The target was a carrier domain-containing protein from Pseudomonas, possibly represented by just one domain. Its site for an antibody Fv lay across helices and adjoining loops, with a mix of hydrophobic, polar and acidic residues.

Target sequence: MSNTDRLIKVFSTTVGRELNREELTGGNLISSLGLNSIDALQLLIQVETEFGFNIEDEELSIDLVDSLERLETFVAGKQPVRTA

Starting Fv: VH: QVQLVQSGAEVKKPGASVKVSCKAFGKKFTYHQIHWVRQAPGQGLEWVGWILPDDGETNYAQKFQGRVTMTRDTSISTAYMELSRLRSDDTAVYYCARLKLYRKFKAIWGQGTMVTVSS VL: DIQMTQSPSSVSASVGDRVTIACRASESIGNSLNWYQQRPGKAPQLLIYAASNLQSGVPSRFSGSGSGTDFTLTINSLQPEDFATYYCQQSNILHTTFGGGTKLEIK

Co-folded model of the target and the binder:
Amino acid sequence: MSNTDRLIKVFSTTVGRELNREELTGGNLISSLGLNSIDALQLLIQVETEFGFNIEDEELSIDLVDSLERLETFVAGKQPVRTA
Amino acid sequence: QVQLVQSGAEVKKPGASVKVSCKAFGKKFTYHQIHWVRQAPGQGLEWVGWILPDDGETNYAQKFQGRVTMTRDTSISTAYMELSRLRSDDTAVYYCARLKLYRKFKAIWGQGTMVTVSS
Amino acid sequence: DIQMTQSPSSVSASVGDRVTIACRASESIGNSLNWYQQRPGKAPQLLIYAASNLQSGVPSRFSGSGSGTDFTLTINSLQPEDFATYYCQQSNILHTTFGGGTKLEIK
């Protein structure tokens, strides 16, 4: 599964229904999905679980869940860089 | 580094109320649940509830519903727990803590506040 | 609410011993189980999170295992500083519950 597909799954689980990519396009997801603060925190925790990394205290922000693109970029940046 | 510092010891009479404060120093205060946990002398740990400082949302253990109120003031990074209609079995050390640990978060505990309820 | 049953309530052991402490949840909690150590007059300190993950700075003689309803904290080769009270804790984003505690005393 792509990172995008995995993130769509995380959003769907948090909201309690199946979401498609178009529902998550464009941003303002907190408003458009009706997320409260606990929903946003739970979503970030599920991102940690799904991708197996740690979100640092200074990175922990509801702004991360407001855009699928932003969250995709964040997840990609958390993957370790391998050098030979 | 996050540090939680609580208000000083309190002595109260039955029927009174007590309000304990928990000030966060260091990193972000909002967006981490602040839990309150008490421990009566010689007894185990008992969860009272949590507050999420971002929007002030709370959840209380059933035992404390109707007697506990948790609030916060984000401008001074401080959470509060108020317990009303005190009785002698409310005598305990009250801790605030960030107990939501997922992956590499540490649990961060305040130093505790002794509340003594006696006639 | 989920009930957490911890056993034994106390255990007497010597330095160098291996000690096992059990914790049982009244319903499945997956791996959402933490272990704490508490010394008298001090706040609890996290030892293990998510059933088996050692907190940074905790000696490797501590280990956790289990999932679902049955969990175990093991201390291999007890040291003098390990004599304390140990608590299990189930937690999720909505609520948490502590076990009754296990006091580990020097024999």

Heavy- and light-chain residues carry the prefixes H: and L:, target residues carry none, and numbering is sequential along each chain. All structures and binding changes were computed, with nothing measured in the laboratory. Each mutant was made from the best design so far, called the parent.

The first mutant carried H:E57M in CDR-H2. The glutamate's contacts were unknown, because the starting Fv could not be placed reliably on the target. The replacement was predicted to boost binding, and the mutant became the parent. H:M57 rested against N36 and I38, suggesting that a nonpolar side chain suited this patch better than a carboxylate.

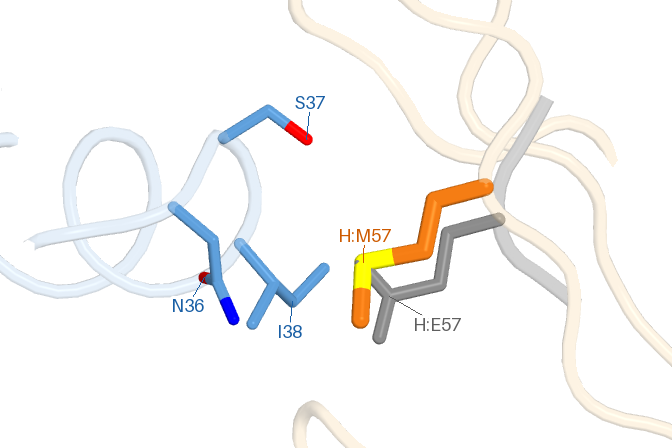
H:E57M is shown near N36, S37 and I38, with the old side chain in gray, the new one in orange and target residues in blue. In every panel, a dashed line is a polar contact in that particular model; the text goes by what most predictions agree on, which may be fewer bonds.

H:W50I exchanged a CDR-H2 tryptophan that lay against I38. Predicted binding diminished sharply, and the tryptophan was kept. The mutant had no dependable bound arrangement, so the cause was uncertain, but isoleucine may have been too small to replace the broad indole surface.

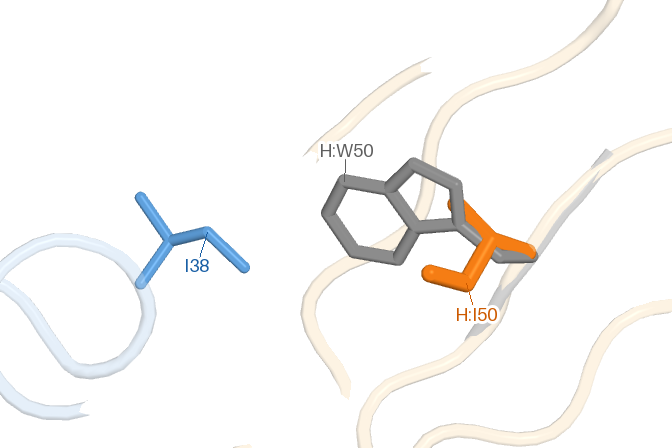
H:W50I is shown beside I38, with the mutant laid onto the parent's pose.

In CDR-H1, H:K28S shortened a lysine that touched L60 and hydrogen-bonded to its backbone. This boosted predicted binding and was carried forward. The serine bonded to the backbone of D57 instead. H:H32 traded a hydrogen bond to D57 for packing against it, while H:K27 lost contact with D57 and H:L52 with I38. A small polar residue may have let the loop settle more favorably around D57.

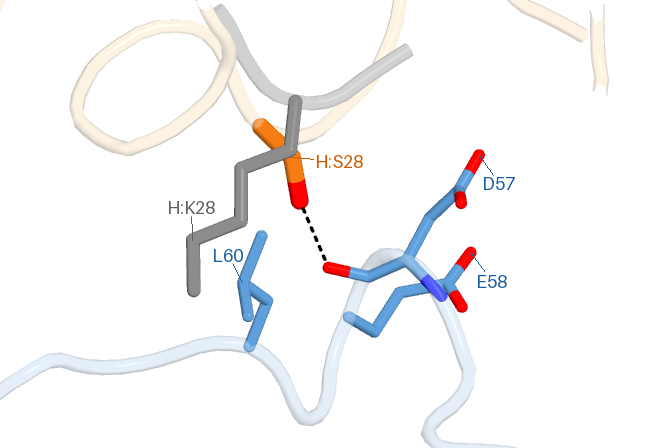
H:K28S is shown with D57, E58 and L60.

H:Y102G removed a CDR-H3 tyrosine side chain that packed against I45 and E48. The replacement was predicted to boost binding and was retained. Glycine only grazed those residues, but neighboring H:R103 gained contact with T49. Less bulk or greater backbone freedom probably improved the fit of the loop enough to outweigh the lost packing.

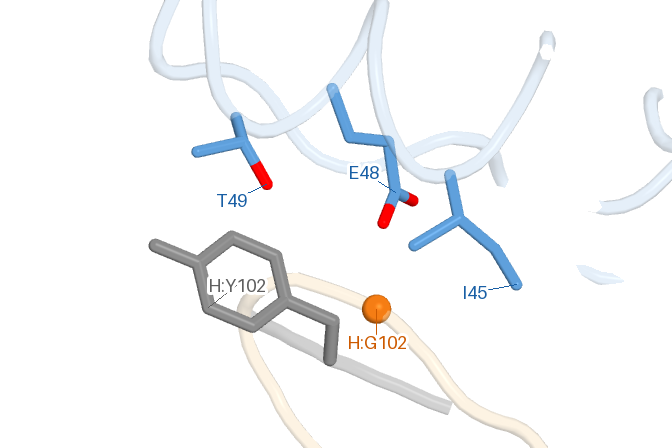
H:Y102G is shown with I45, E48 and T49.

The CDR-H1 tyrosine changed in H:Y31A covered L60, S61 and I62. Modelled binding was greatly diminished, leaving the parent in place. Alanine reached only L60, H:H32 lost a hydrogen bond to the D57 backbone, and H:R103 lost its contacts with T49 and N54. The ring therefore seemed both to cover a largely hydrophobic patch and to steady other parts of the interface.

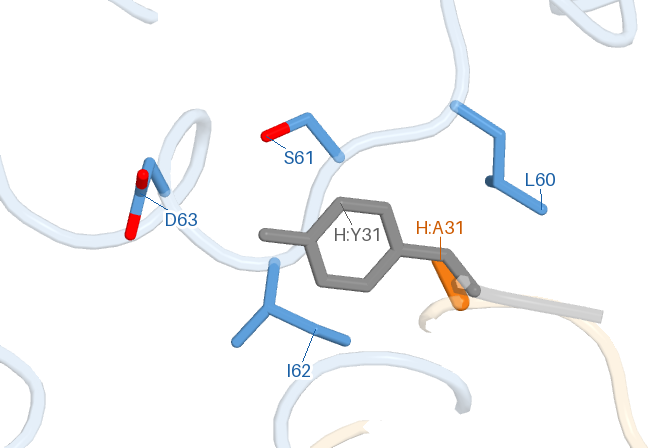
H:Y31A is shown with L60, S61, I62 and D63.

H:D55H altered a CDR-H2 aspartate that hydrogen-bonded to S37. It was predicted to diminish binding strongly and was dropped. Histidine made scant contact with S37, which bonded to H:D54 instead. That substitute bond apparently could not make up for a short, well-placed acceptor at H:55.

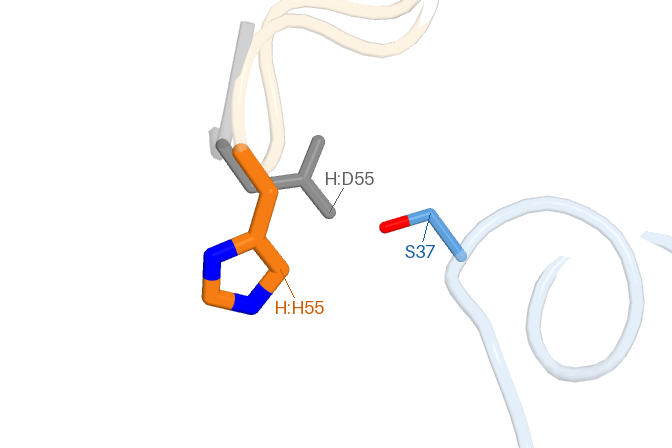
H:D55H is shown next to S37.

In H:S28Y, tyrosine replaced the serine that sat against D57 and bonded to its backbone. A large loss of binding was predicted, so serine stayed. The ring lay on D57 and E58 without making that hydrogen bond, and the bonds from H:H32 to the D57 backbone and from H:R103 to N54 also disappeared. Together with the earlier lysine, this suggested that large side chains fitted poorly here.

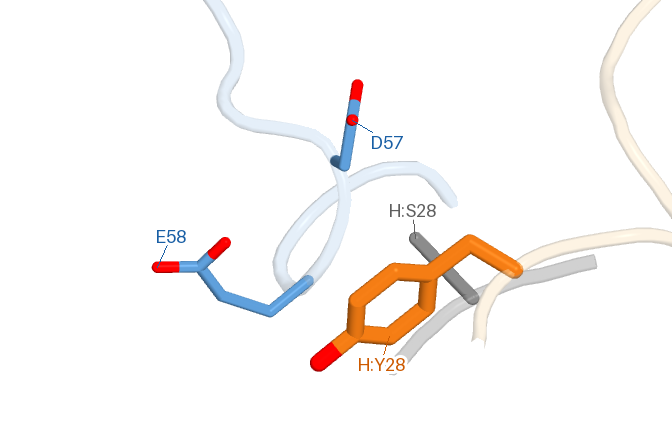
H:S28Y is shown with D57 and E58.

H:M57L exchanged the methionine lying against N36 and I38. Predicted binding was essentially unchanged, and the parent was retained. Leucine touched I38 but not N36, which implied that hydrophobic contact with I38 was the more useful part of the interaction.

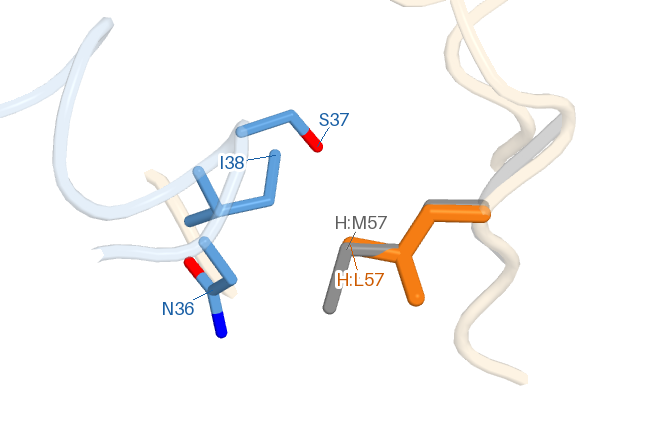
H:M57L is shown with N36, S37 and I38.

The CDR-H3 arginine replaced in H:R98K formed a salt bridge with D57. The mutant had diminished computed binding and was set aside. Although still positive, lysine made no lasting contact with the target, and H:H32 lost its bond to the D57 backbone. The bridge probably depended on arginine's longer reach and broad guanidinium group.

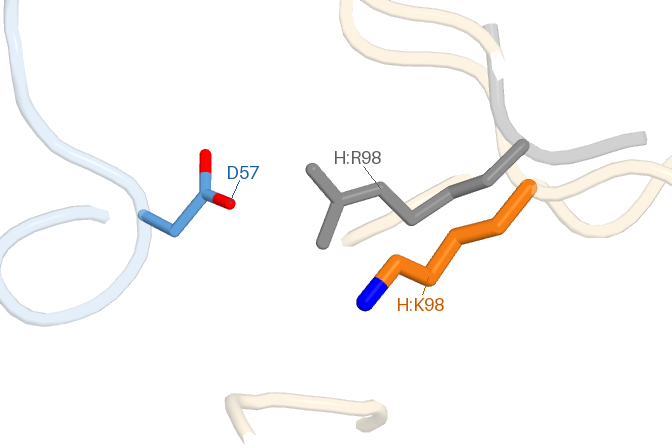
H:R98K is shown with D57.

H:G102N added a side chain where glycine had only brushed I45 and E48. This was predicted to diminish binding markedly, and glycine was kept. Asparagine packed against E48 and hydrogen-bonded to it, and H:Q33, H:F105 and L:I93 gained contacts with I38, D57 and Q42, respectively. However, H:K100 lost its salt bridge with D57 and its bond to the I55 backbone, and H:H32 lost its bond to the D57 backbone. The new contacts seemed to come at the expense of more valuable ones.

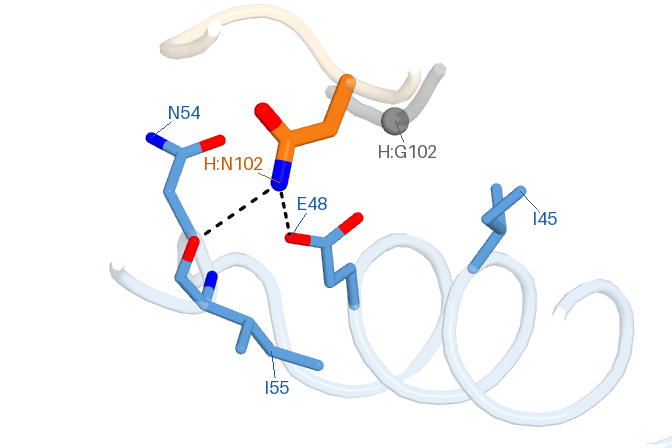
H:G102N is shown with I45, E48, N54 and I55.

In CDR-H2, H:L52Q replaced a leucine nestled against S37 and L41. Predicted binding fell steeply, and the parent stood. No reliable complex emerged to explain the result, though placing a polar amide against L41 may have cost hydration without supplying a hydrogen-bond partner.

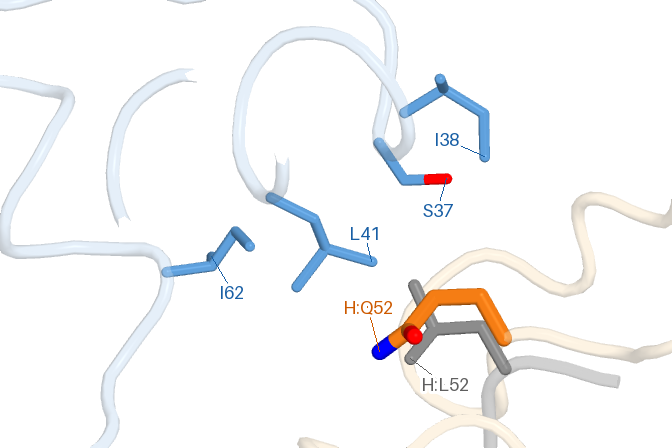
H:L52Q is shown with S37, I38, L41 and I62.

H:D54F changed a CDR-H2 aspartate that made only marginal contact with I62. A boost in binding was predicted, making this mutant the parent. Phenylalanine packed against both S37 and I62. Its ring likely covered nonpolar surface that the short, charged aspartate had left exposed.

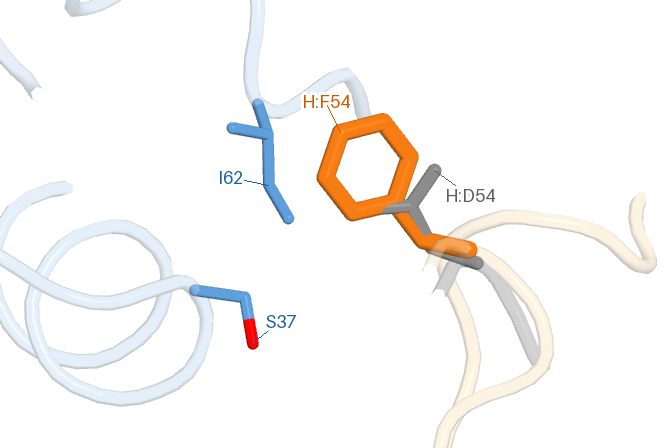
H:D54F is shown with S37 and I62.

H:K106E reversed the charge of a CDR-H3 lysine that was salt-bridged to D57. It diminished modelled binding and was not adopted. The glutamate sat close to D57, and the two carboxylates probably repelled each other. H:K27 gained contact with D57, but H:S28 lost its packing there, and both H:S28 and H:H32 lost their bonds to its backbone.

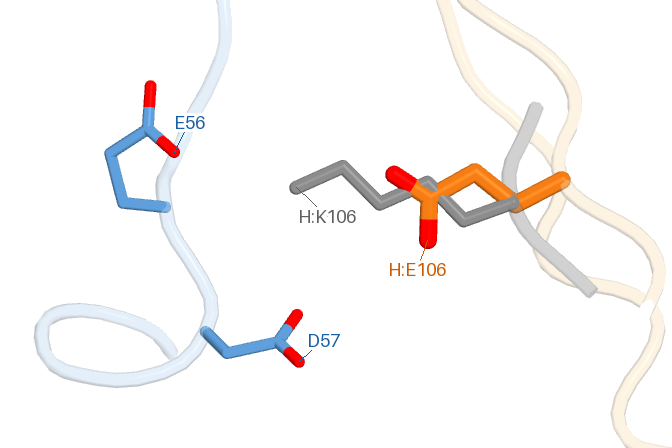
H:K106E is shown with E56 and D57.

The CDR-H3 lysine removed in H:K100G lay along D57, formed a salt bridge with it and hydrogen-bonded to the I55 backbone. Binding was predicted to diminish, so the lysine remained. Glycine had no persistent target contact. New packing by H:L101 on L60, H:K104 on N54 and L:I93 on Q42 apparently did not compensate for the lost polar interactions.

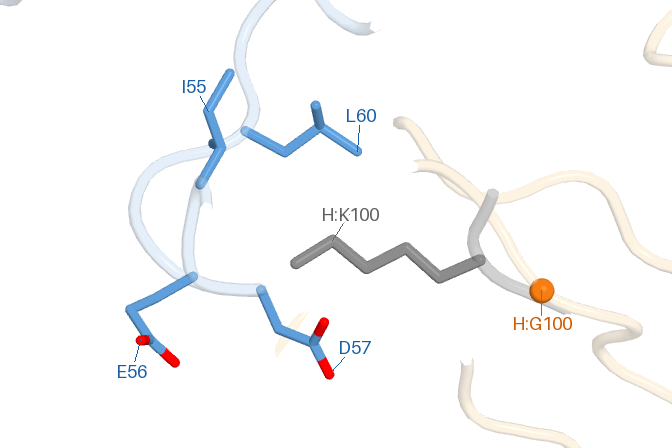
H:K100G is shown with I55, E56, D57 and L60.

H:R103T replaced a CDR-H3 arginine that packed against E48 and G52. The arginine also hydrogen-bonded to N54, to the G52 backbone and, through its own backbone, to E48. The replacement severely diminished predicted binding and was discarded. Threonine merely skimmed E48 and N54, and H:H32 lost its bond to the D57 backbone, although H:Q33 gained contact with I38 and L:I93 with Q42. The short, branched side chain probably could not span the arginine's partners.

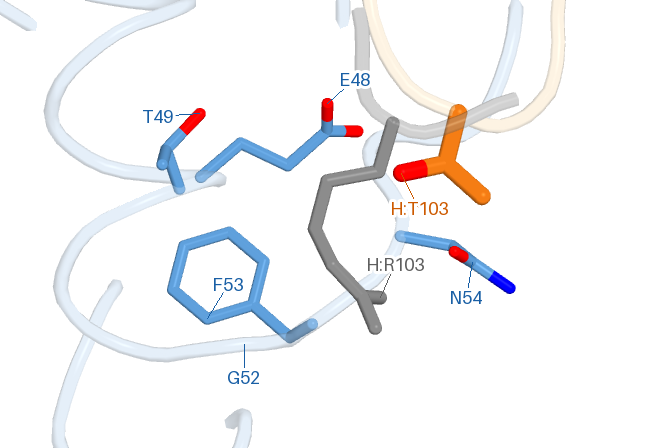
H:R103T is shown with E48, T49, G52, F53 and N54.

H:R103M put methionine in place of the same arginine, which engaged E48, G52 and N54. Computed binding diminished, though less than with threonine, and the parent was unchanged. Methionine scarcely reached E48 and N54, and H:K106 lost its bridge to D57. Meanwhile, H:K104 gained contact with N54 and a salt bridge with E56, and L:I93 touched Q42. The H:K104 contacts may have softened the loss, but a long side chain without arginine's hydrogen-bond donors seemed insufficient.

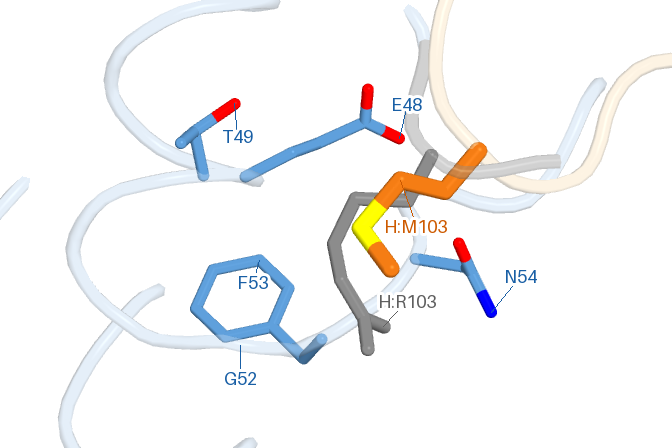
H:R103M is shown with E48, T49, G52, F53 and N54.

In CDR-H1, H:H32Y enlarged a histidine that rested on D57 and L60 and bonded to the D57 backbone. This was predicted to diminish binding, and histidine was retained. Tyrosine kept both packing contacts but bonded to the D57 side chain instead, while H:S28 lost its own bond to that residue's backbone. The longer ring may have disturbed the loop's fit along the target main chain.

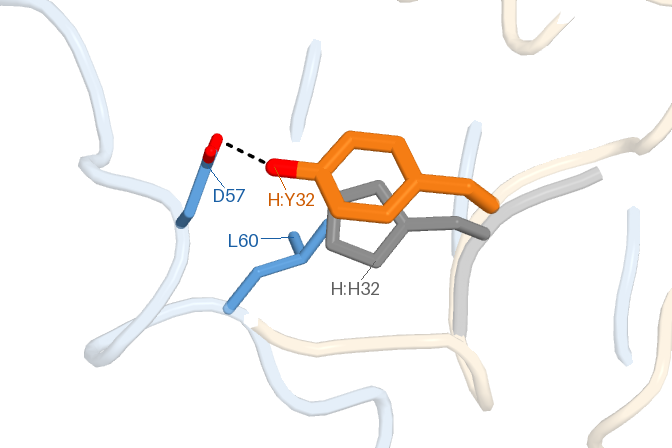
H:H32Y is shown with D57 and L60.

H:K100S substituted serine for the lysine that paired with D57 and bonded to the I55 backbone. Predicted binding diminished, and the replacement was not kept. Serine held no consistent contact with the target, and the only gain was L:I93 against Q42. As with glycine, the likely cause was the loss of lysine's reach and positive charge.

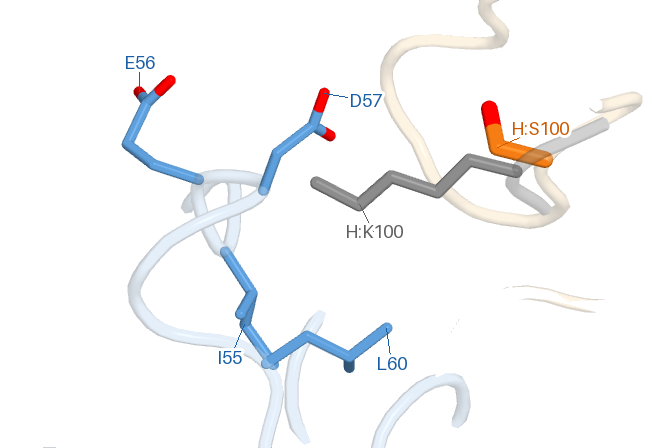
H:K100S is shown with I55, E56, D57 and L60.

The best design in the series combined H:K28S, H:D54F, H:E57M and H:Y102G. It was predicted to bind far better than the starting Fv, and its interface was modelled with confidence.

Final Fv: VH: QVQLVQSGAEVKKPGASVKVSCKAFGKSFTYHQIHWVRQAPGQGLEWVGWILPFDGMTNYAQKFQGRVTMTRDTSISTAYMELSRLRSDDTAVYYCARLKLGRKFKAIWGQGTMVTVSS VL: DIQMTQSPSSVSASVGDRVTIACRASESIGNSLNWYQQRPGKAPQLLIYAASNLQSGVPSRFSGSGSGTDFTLTINSLQPEDFATYYCQQSNILHTTFGGGTKLEIK

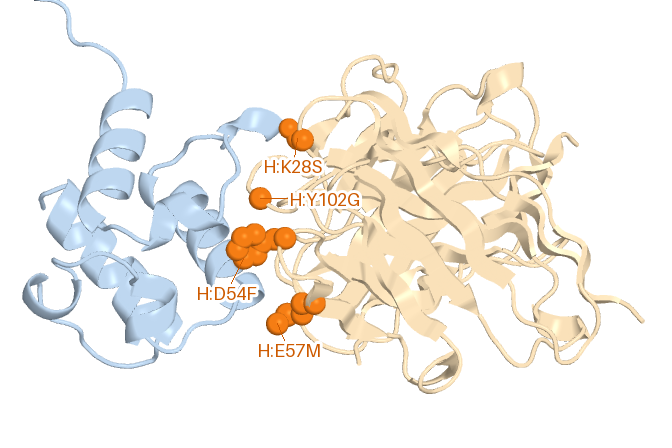
The final complex is shown with the target in pale blue, the Fv in pale orange and the side chains that differ from the start as orange spheres.

Overall, the predictions favored an interface carried by the heavy chain, with a polar region centered on D57. This aspartate was best met by salt bridges from arginine at H:98 and lysines at H:100 and H:106, while a small serine at H:28 and a histidine at H:32 bonded to its backbone. Arginine was preferred at H:103 for its hydrogen bonds to G52 and N54, and glycine at H:102, beside the contact between H:L101 and I45.

On the hydrophobic part of the site, the predictions favored aromatic rings at H:31 and H:54 around L60 and I62, tryptophan at H:50 and methionine or leucine at H:57 against I38, and leucine at H:52 against L41. Aspartate at H:55 supplied a hydrogen bond to nearby S37. The predictions disfavored shrinking the rings at H:31 and H:50, putting polar groups at the hydrophobic positions, shortening the basic side chains or reversing their charge near D57, and adding bulk at H:28, H:32, H:55 or H:102. Extra contacts did not help when they displaced the hydrogen bonds and salt bridges around D57.